# Mutating a minibinder against a DUF309 domain-containing protein

The target was a DUF309 domain-containing protein from a Chloroflexota bacterium.

Target sequence: MATSPSSRSPTTRARPDGRIGRSPMSVHPKKTAPRRTARCDDPPSDALLHGIDEFNRQEFFEQHETLEGIWIHEPDAVRYLYQGILQVGVGFYHWRRGNWRGAVAKLGHGLAKLEAYRPRCMTIDVERLVLETAALRQELERRGPADLPTFPPPGLPRVHRIT

Starting binder: MKNEEFEAKDVAELTIDEDKELGLFVEKKDGSIVYMNFGIYYERVSEDEWIAEDEFGDERYRIVVEDDRVRVERLEN

Structure prediction before any mutation:
Amino acid sequence: MATSPSSRSPTTRARPDGRIGRSPMSVHPKKTAPRRTARCDDPPSDALLHGIDEFNRQEFFEQHETLEGIWIHEPDAVRYLYQGILQVGVGFYHWRRGNWRGAVAKLGHGLAKLEAYRPRCMTIDVERLVLETAALRQELERRGPADLPTFPPPGLPRVHRIT
Amino acid sequence: MKNEEFEAKDVAELTIDEDKELGLFVEKKDGSIVYMNFGIYYERVSEDEWIAEDEFGDERYRIVVEDDRVRVERLEN
């Protein structure tokens, strides 16, 4: 889930040489940030389409596994598109299980990453996903944790493509 | 969801990312990568030990960094 082996700050208290190893990647992807790249003009990979299909079937744990797999190995900043989608799915997983705090947090993390890929990336309608998800998150925050089990969304957002 | 034990002899990195989520990357000898995300609910309880939830909030873990390995142990409720 994390974009990183994070940059320099988050591990300041760790024992880097004696207890915790160095980054597993020679290039430090954690130094990148969400931003649009030329990869947004590419068609989606089969693995991305599979993760989207799982998301749209509300198989949110499965989509997390699929999208995390391609996120881990992607050196380009487009990796945050994958992470943004998977974080939204994890947020919906929390929501359906009644975990208000997890839902609010994960939806927020995903939305923050997806912002850079509006309105479209790899044929994905990011604009629609962001707008629909943000509206639900705002409603979730307004209602609070006590109302979560009875909060009847009109249907969870789907990941749409613009073809 | 059970206990995992990783040898730290090659590369293992435990970090806090820009989402404030705790993550563990392990590159194994065969080049494969294992990644575990512990979300935002964690505590460093000693120099080498952390207590954390998983990112789904389903399980709690003790993460112990030792000289020759990193252990991730599921805590019983």

All structures and binding outcomes below were predicted by computation, and none was measured.

## Glu21 to Pro, Tyr41 to Asn, Arg44 to Gln

The binder's Glu21 formed a salt bridge with target Lys106 and hydrogen-bonded to target His109. Its Tyr41 lay against target Arg101, and its Arg44 grazed target Arg15. With these mutations, it was predicted to bind far less strongly, and the starting design remained the incumbent. No reliable placement emerged. Proline removes the charge and suits a strand poorly, either of which may have contributed.

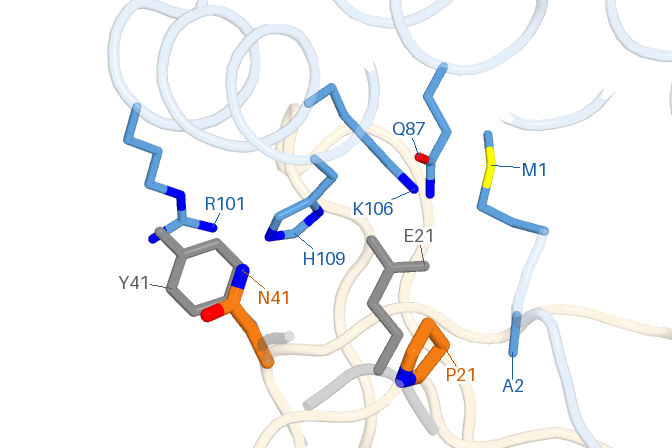
Glu21 to Pro and Tyr41 to Asn on the incumbent's pose near target Arg101, Lys106 and His109, with old side chains gray, new ones orange and target residues blue. Each close-up shows one of several predicted models, with close polar atoms joined by dashes; a bond that most other predictions lack is treated as absent in the text.

## Glu21 to Gln, Tyr35 to Phe, Arg44 to Gln

Besides Glu21 and Arg44, this mutant changed Tyr35, which rested on target Glu68, Trp71 and Ile72. Checked in silico, it looked like a large downgrade, with no dependable pose. Gln and Phe roughly preserve shape, so the missing charge or hydroxyl may have mattered.

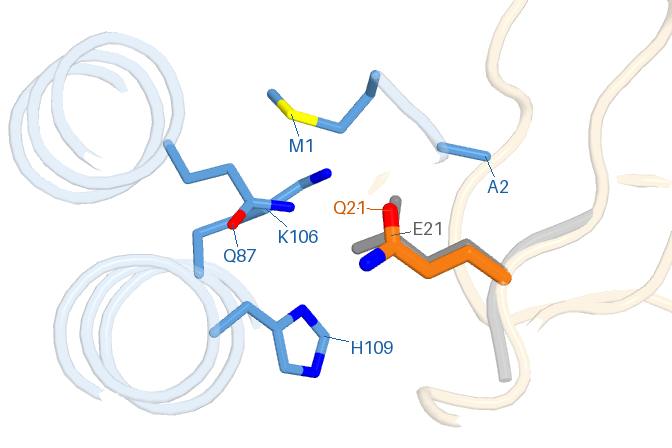
Glu21 to Gln on the incumbent's pose, near target Gln87, Lys106 and His109.

## Ile16 to Val, Gly23 to Asn, Val65 to Ile

Of these binder strand residues, only Val65 steadily touched the target, at Ile20. Taken together, the mutations appeared to favor predicted binding, and this mutant became the incumbent. Ile65 kept that contact, Val16 and Asn23 made none, and a shifted pose packed binder Glu55 against target Lys106. The larger Ile may fit target Ile20 better, but its effect was not isolated.

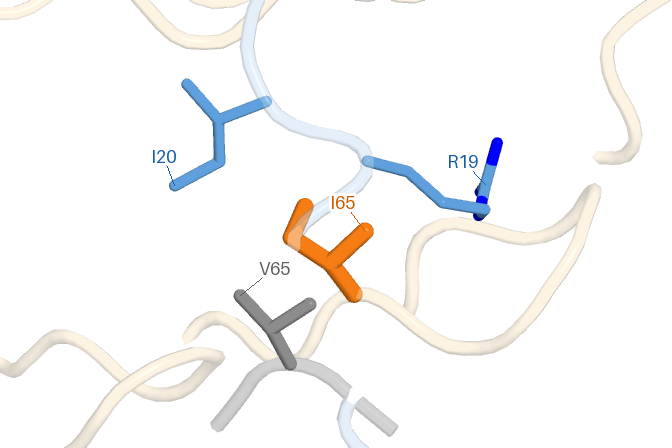
Val65 to Ile beside target Arg19 and Ile20.

## Tyr35 to Ile, Glu47 to Ile, Val70 to Glu

In the incumbent, Tyr35 covered target Glu68, Trp71 and Ile72, while Glu47 and Val70 had no stable partners. So edited, the binder was expected to bind much less strongly and could not be placed with confidence. Ile probably cannot cover that patch as tyrosine does, though a charge at strand position 70 might also disturb the fold.

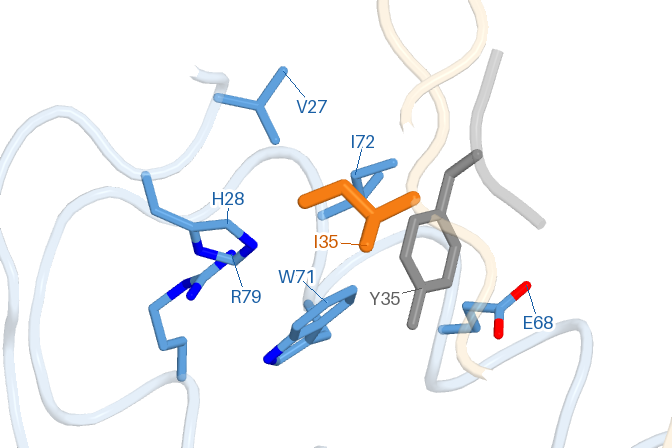
Tyr35 to Ile on the incumbent's pose, near target Glu68, Trp71 and Ile72.

## Leu14 to Pro, Glu47 to Lys, Asp48 to Gln

Leu14 brushed target Ile20, and neither acidic residue held a lasting contact. The computed result looked like a downgrade. None of the new residues engaged the target, and the binder shifted, parting its Ile33 from target Ile72 and its Ile65 from target Ile20. Proline may have distorted the strand.

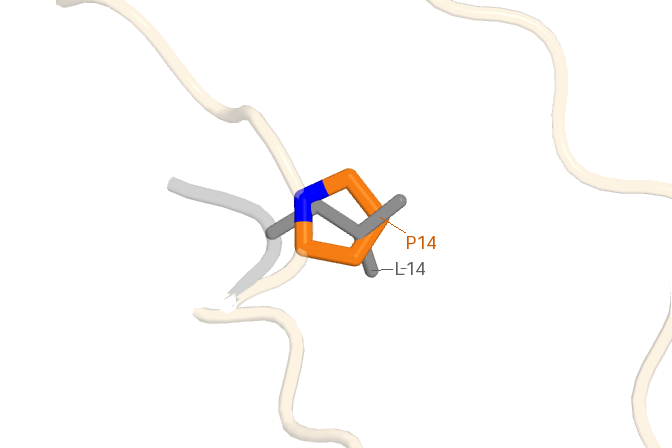
Leu14 to Pro, with the old binder overlaid on the new pose and no target residue close enough to draw.

## Asp10 to Gln, Tyr35 to Val, Asn37 to Tyr

Asp10 and Asn37 skimmed target Ser23 and Lys106, respectively, and Tyr35 sat on the target's Trp71 patch. As a set, the mutations appeared to strongly disfavor binding in the model, which found no convincing arrangement. Val probably left the patch underfilled, and a tyrosine two positions along did not rescue the design.

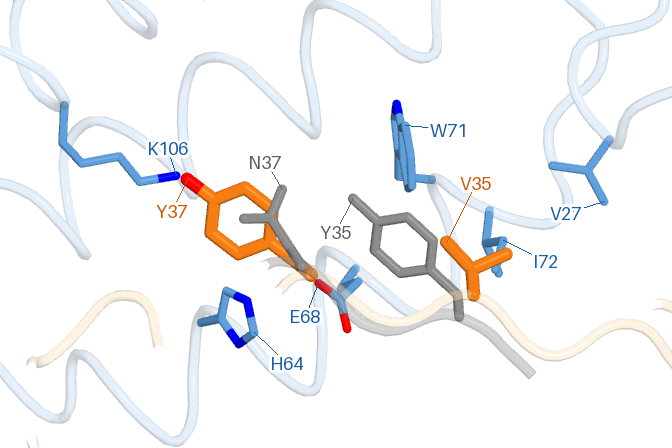
Asn37 to Tyr and Tyr35 to Val on the incumbent's pose, near target Trp71, Ile72 and Lys106.

## Ile33 to Leu, Glu55 to Gln, Phe56 to Tyr

Ile33 touched target Ile72. Glu55 bridged to target Lys106, hydrogen-bonded to target His64 and His94, and lay near the like-charged target Glu68. Phe56 nestled among target Phe61, His64, Val90 and Tyr93. Thus mutated, the binder was predicted to bind far less strongly.

In a shifted pose, Leu33 added target Val27 and His73, Tyr56 added a hydrogen bond to target His64, and Gln55 traded its salt bridge for a hydrogen bond. The lost charge pairing, or a hydroxyl in a largely hydrophobic pocket, may have outweighed the added contacts.

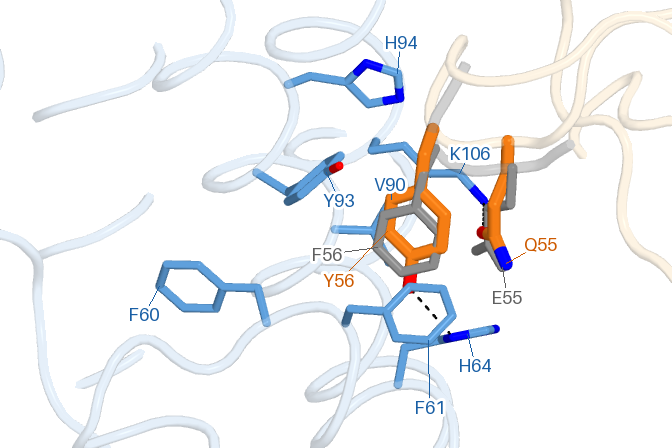
Phe56 to Tyr and Glu55 to Gln among target Phe61, His64, Val90, Tyr93 and Lys106.

## Glu13 to Asn, Tyr35 to Thr, Asp58 to Tyr

Glu13 grazed target Met25 and Ser26, Tyr35 lay on the target's Trp71 patch, and Asp58 bonded to target Tyr93 and Arg97. In silico, this looked like a steep downgrade, and the docking was uncertain. Losing both an aromatic ring and a salt bridge was a plausible cause.

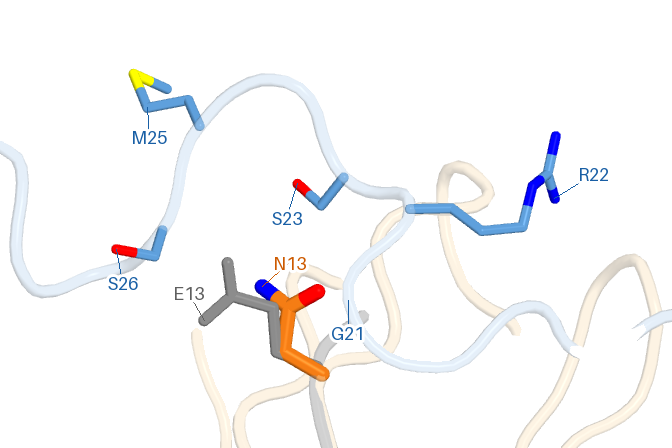
Glu13 to Asn on the incumbent's pose, near target Ser23, Met25 and Ser26.

## Phe25 to Leu, Asp48 to Glu, Glu55 to Lys

Phe25 contacted target Val27, His28 and Trp71, Asp48 had no regular partner, and Glu55 paired with target Lys106. Together, the mutations appeared to heavily disfavor predicted binding. No trustworthy complex formed, perhaps because Lys55 would face another positive charge.

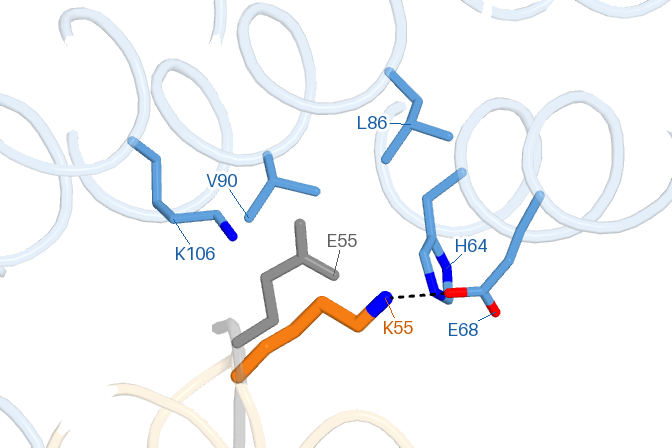
Glu55 to Lys near target His64, Glu68 and Lys106.

## Asp19 to Thr, Phe25 to Leu, Arg69 to Gln

Asp19 bonded to target Gln87, His109 and Lys113, Phe25 leaned on target Trp71, and Arg69 made no steady contact. With these replaced, the binder was expected to bind much less strongly.

Thr19 kept only target His109, Leu25 just reached target Trp71 and Ile72, and Gln69 brushed target Ile20. As the pose shifted, binder Glu21 left its bonds with target Lys106 and His109 for Gln87 and Lys113. Binder Tyr35 gained a hydrogen bond to target Gln83, while binder Asp58 lost its own to target Tyr93. One acid seemingly could not serve both target lysines.

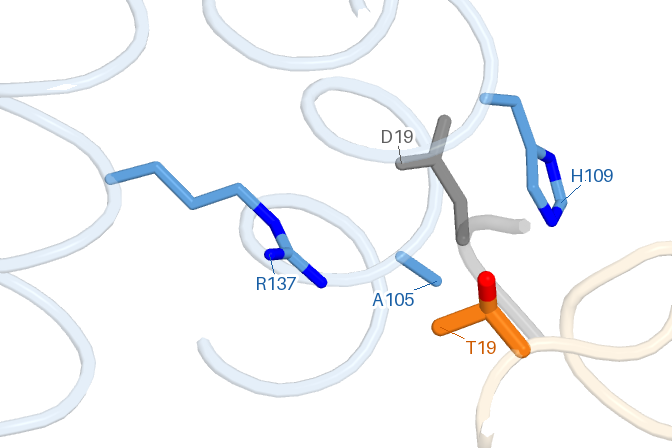
Asp19 to Thr near target Ala105 and His109, with the old binder overlaid on the new pose.

## Val11 to Arg, Ile40 to Gly, Glu55 to Phe

Val11 touched target Ser23 and Met25, Ile40 touched target Arg101, and Glu55 paired with target Lys106. The computational check suggested a major downgrade, leaving the binder's position unresolved. Phe cannot supply the acid's polar bonds, and Gly removes a packing side chain, so both were suspects.

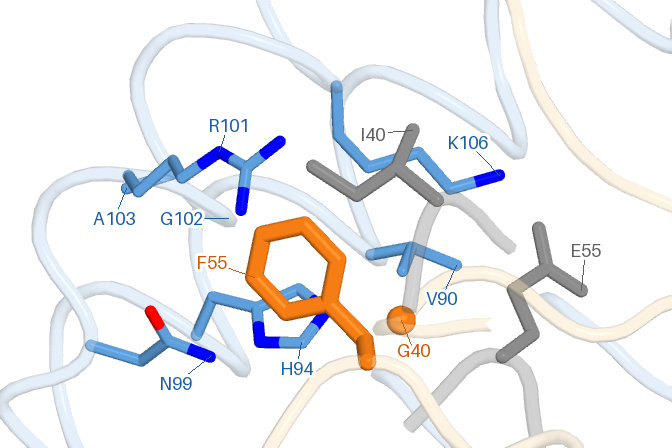
Glu55 to Phe and Ile40 to Gly on the incumbent's pose, near target His94, Arg101 and Lys106.

## Lys2 to Arg, Glu4 to Phe, Thr15 to Val

None of these binder residues consistently met the target. Taken together, the mutations appeared to favor modelled binding, and the mutant became the incumbent. Val15 packed against target Arg19, and a shift brought binder Ile33 onto target His73, while Arg2 and Phe4 stayed unengaged. Valine suits strands and can lie along arginine's hydrocarbon stem, but the gain could be credited only to the trio.

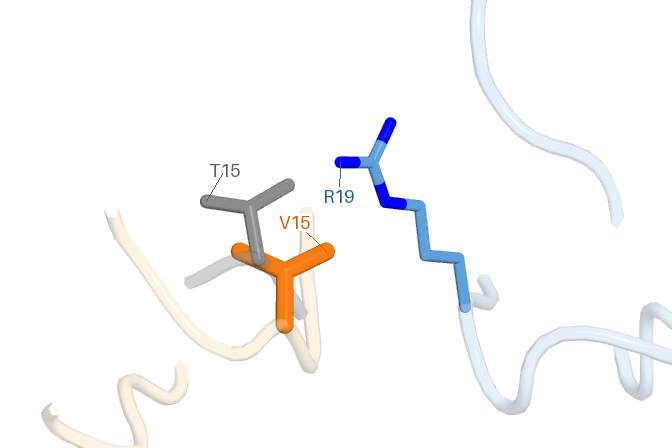
Thr15 to Val beside target Arg19.

## Asp19 to Gln, Glu21 to Leu, Glu55 to Gln

The incumbent's Asp19 paired with target Lys113, and its Glu21 and Glu55 with target Lys106. With all three neutralized, it was predicted to bind far less strongly and had no well-defined pose. The target's lysines probably needed these opposing charges.

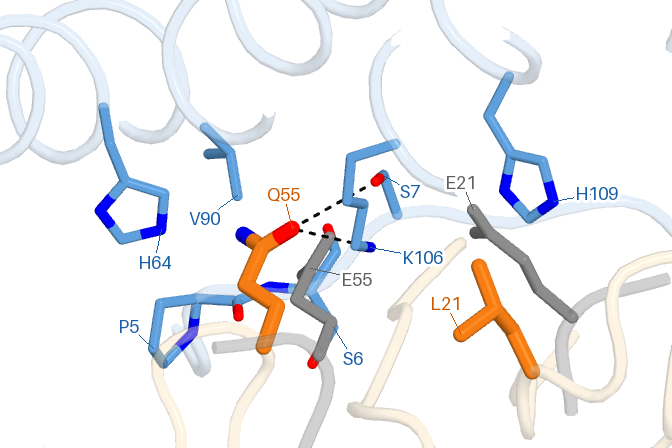
Glu55 to Gln and Glu21 to Leu near target His64, Lys106 and His109.

## Glu21 to Gln, Ile33 to Val, Glu55 to Phe

Both glutamates bridged to target Lys106, and Ile33 lay against target Ile72 and His73. Checked in silico, the mutant looked like a severe downgrade, without a credible binding mode. Keeping binder Asp19 was not enough, possibly because target Lys106 had still lost both partners.

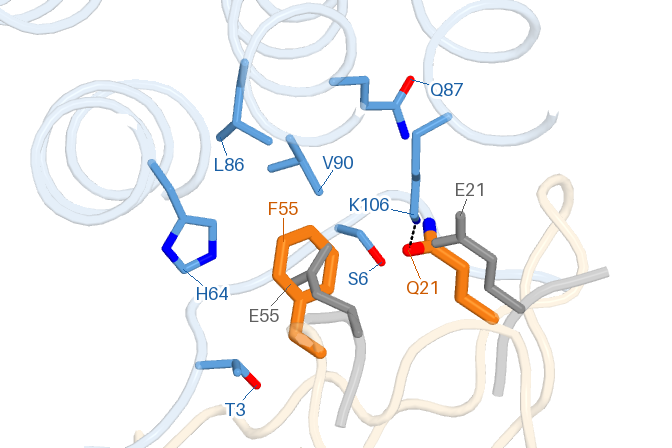
Glu55 to Phe and Glu21 to Gln near target His64, Gln87 and Lys106.

## Phe56 to His, Asp58 to Tyr, Ile65 to Gln

Phe56 occupied the pocket around target Phe61, Asp58 held target Tyr93 and Arg97, and Ile65 met target Ile20. Jointly, the mutations appeared to sharply disfavor predicted binding. The binder docked differently, with His56 grazing target Asn99 and the other two residues unattached. Losing two hydrophobic contacts and a salt bridge likely undid the original arrangement.

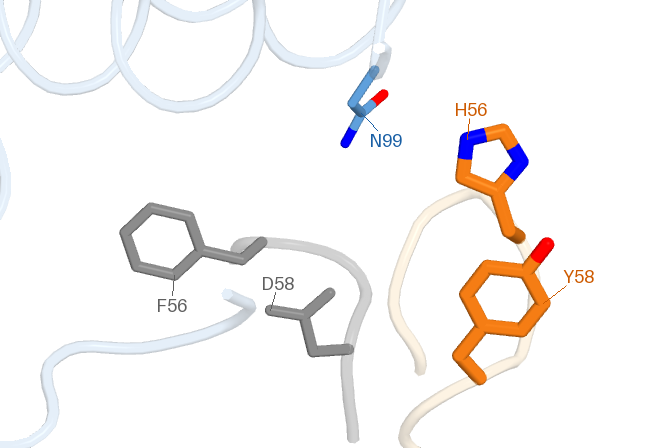
Phe56 to His and Asp58 to Tyr with target Asn99, the old binder overlaid on the new pose.

## Glu27 to Asp, Ile65 to Val, Asp67 to Asn

Glu27 skimmed target Pro24, Ile65 rested on target Ile20, and Asp67 had no firm partner. So altered, the binder was expected to bind much less strongly, and no pose was reliable. The contacts did not explain this, since the mutations were mild and Val65 had packed on target Ile20 in the starting design.

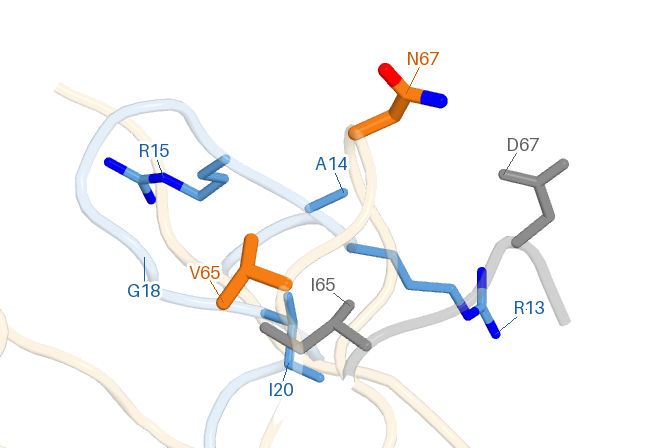
Ile65 to Val and Asp67 to Asn on the incumbent's pose, near target Arg15 and Ile20.

## Asp19 to Asn, Tyr35 to Gln, Asn37 to Gln

Asp19 bridged to target Lys113, Tyr35 covered the target's Trp71 patch, and Asn37 brushed target Lys106. By computation, this looked like a large downgrade with an uncertain placement. The amides could still form hydrogen bonds, but presumably replaced neither the charge nor the ring.

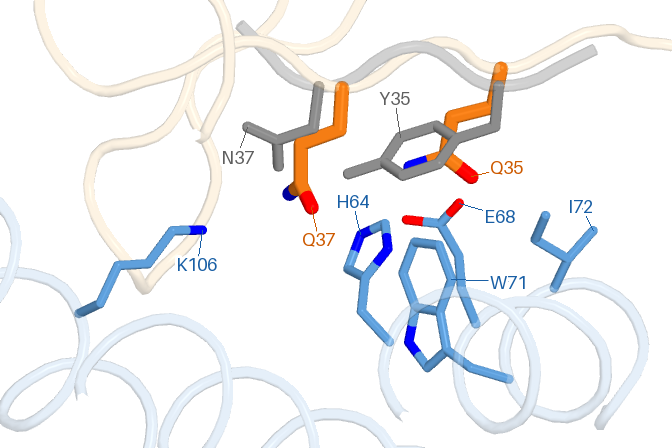
Tyr35 to Gln and Asn37 to Gln on the incumbent's pose, near target Trp71, Ile72 and Lys106.

## Lys9 to Val, Ala12 to Gln, Phe56 to His

Lys9 had no lasting contact, Ala12 sat against target Pro24, and Phe56 filled the pocket around target Phe61. In combination, the mutations appeared to strongly disfavor modelled binding, and the binder found no secure position. Histidine may be too small and polar for the pocket, though Gln12 could also have crowded target Pro24.

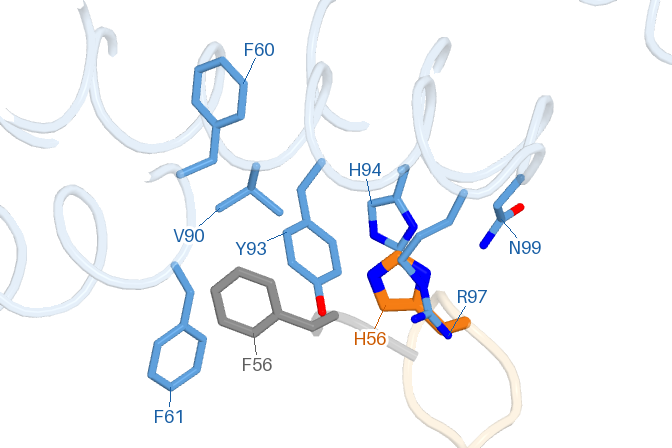
Phe56 to His on the incumbent's pose, near target Phe61, Val90 and Tyr93.

## The final incumbent

The best design carried Lys2 to Arg, Glu4 to Phe, Thr15 to Val, Ile16 to Val, Gly23 to Asn and Val65 to Ile. It was predicted to bind far better than the start, with a confidently modelled interface.

Final binder: MRNFEFEAKDVAELVVDEDKELNLFVEKKDGSIVYMNFGIYYERVSEDEWIAEDEFGDERYRIVIEDDRVRVERLEN

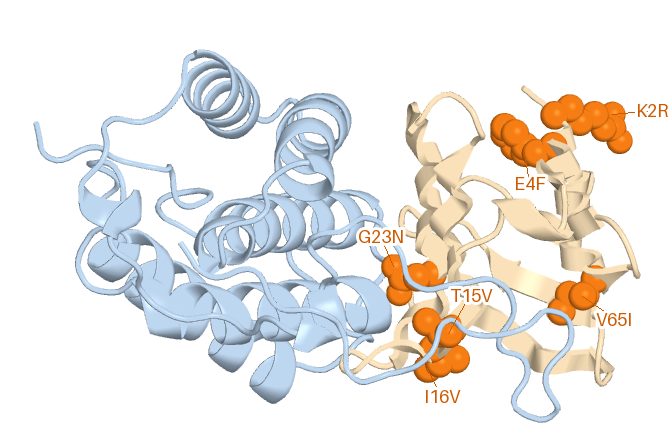
The final complex, with the target pale blue, the binder pale orange and side chains that differ from the start as orange spheres.

## What this target wants

Because mutations always came in threes, single-position preferences remain inferences. The predictions favor acids at four binder positions: Asp19 facing target Gln87 and Lys113, Glu21 facing Lys106 and His109, Glu55 facing His64 and Lys106, and Asp58 facing Tyr93 and Arg97.

They also favor aromatic binder residues, with Phe56 among target Phe61, His64, Val90 and Tyr93, Phe25 and Tyr35 on target Trp71, and Tyr41 along target Asn99, Arg101 and Gly102. Branched hydrophobic side chains complete the surface, with binder Ile33 on target Ile72 and His73, Val15 on target Arg19, and Leu14 and Ile65 on target Ile20.

The predictions argue against neutralizing or reversing those acids, replacing those rings even with close relatives, and putting proline in strands. Both predicted gains left the acids and rings intact and came from changes at the edge of the interface or outside it.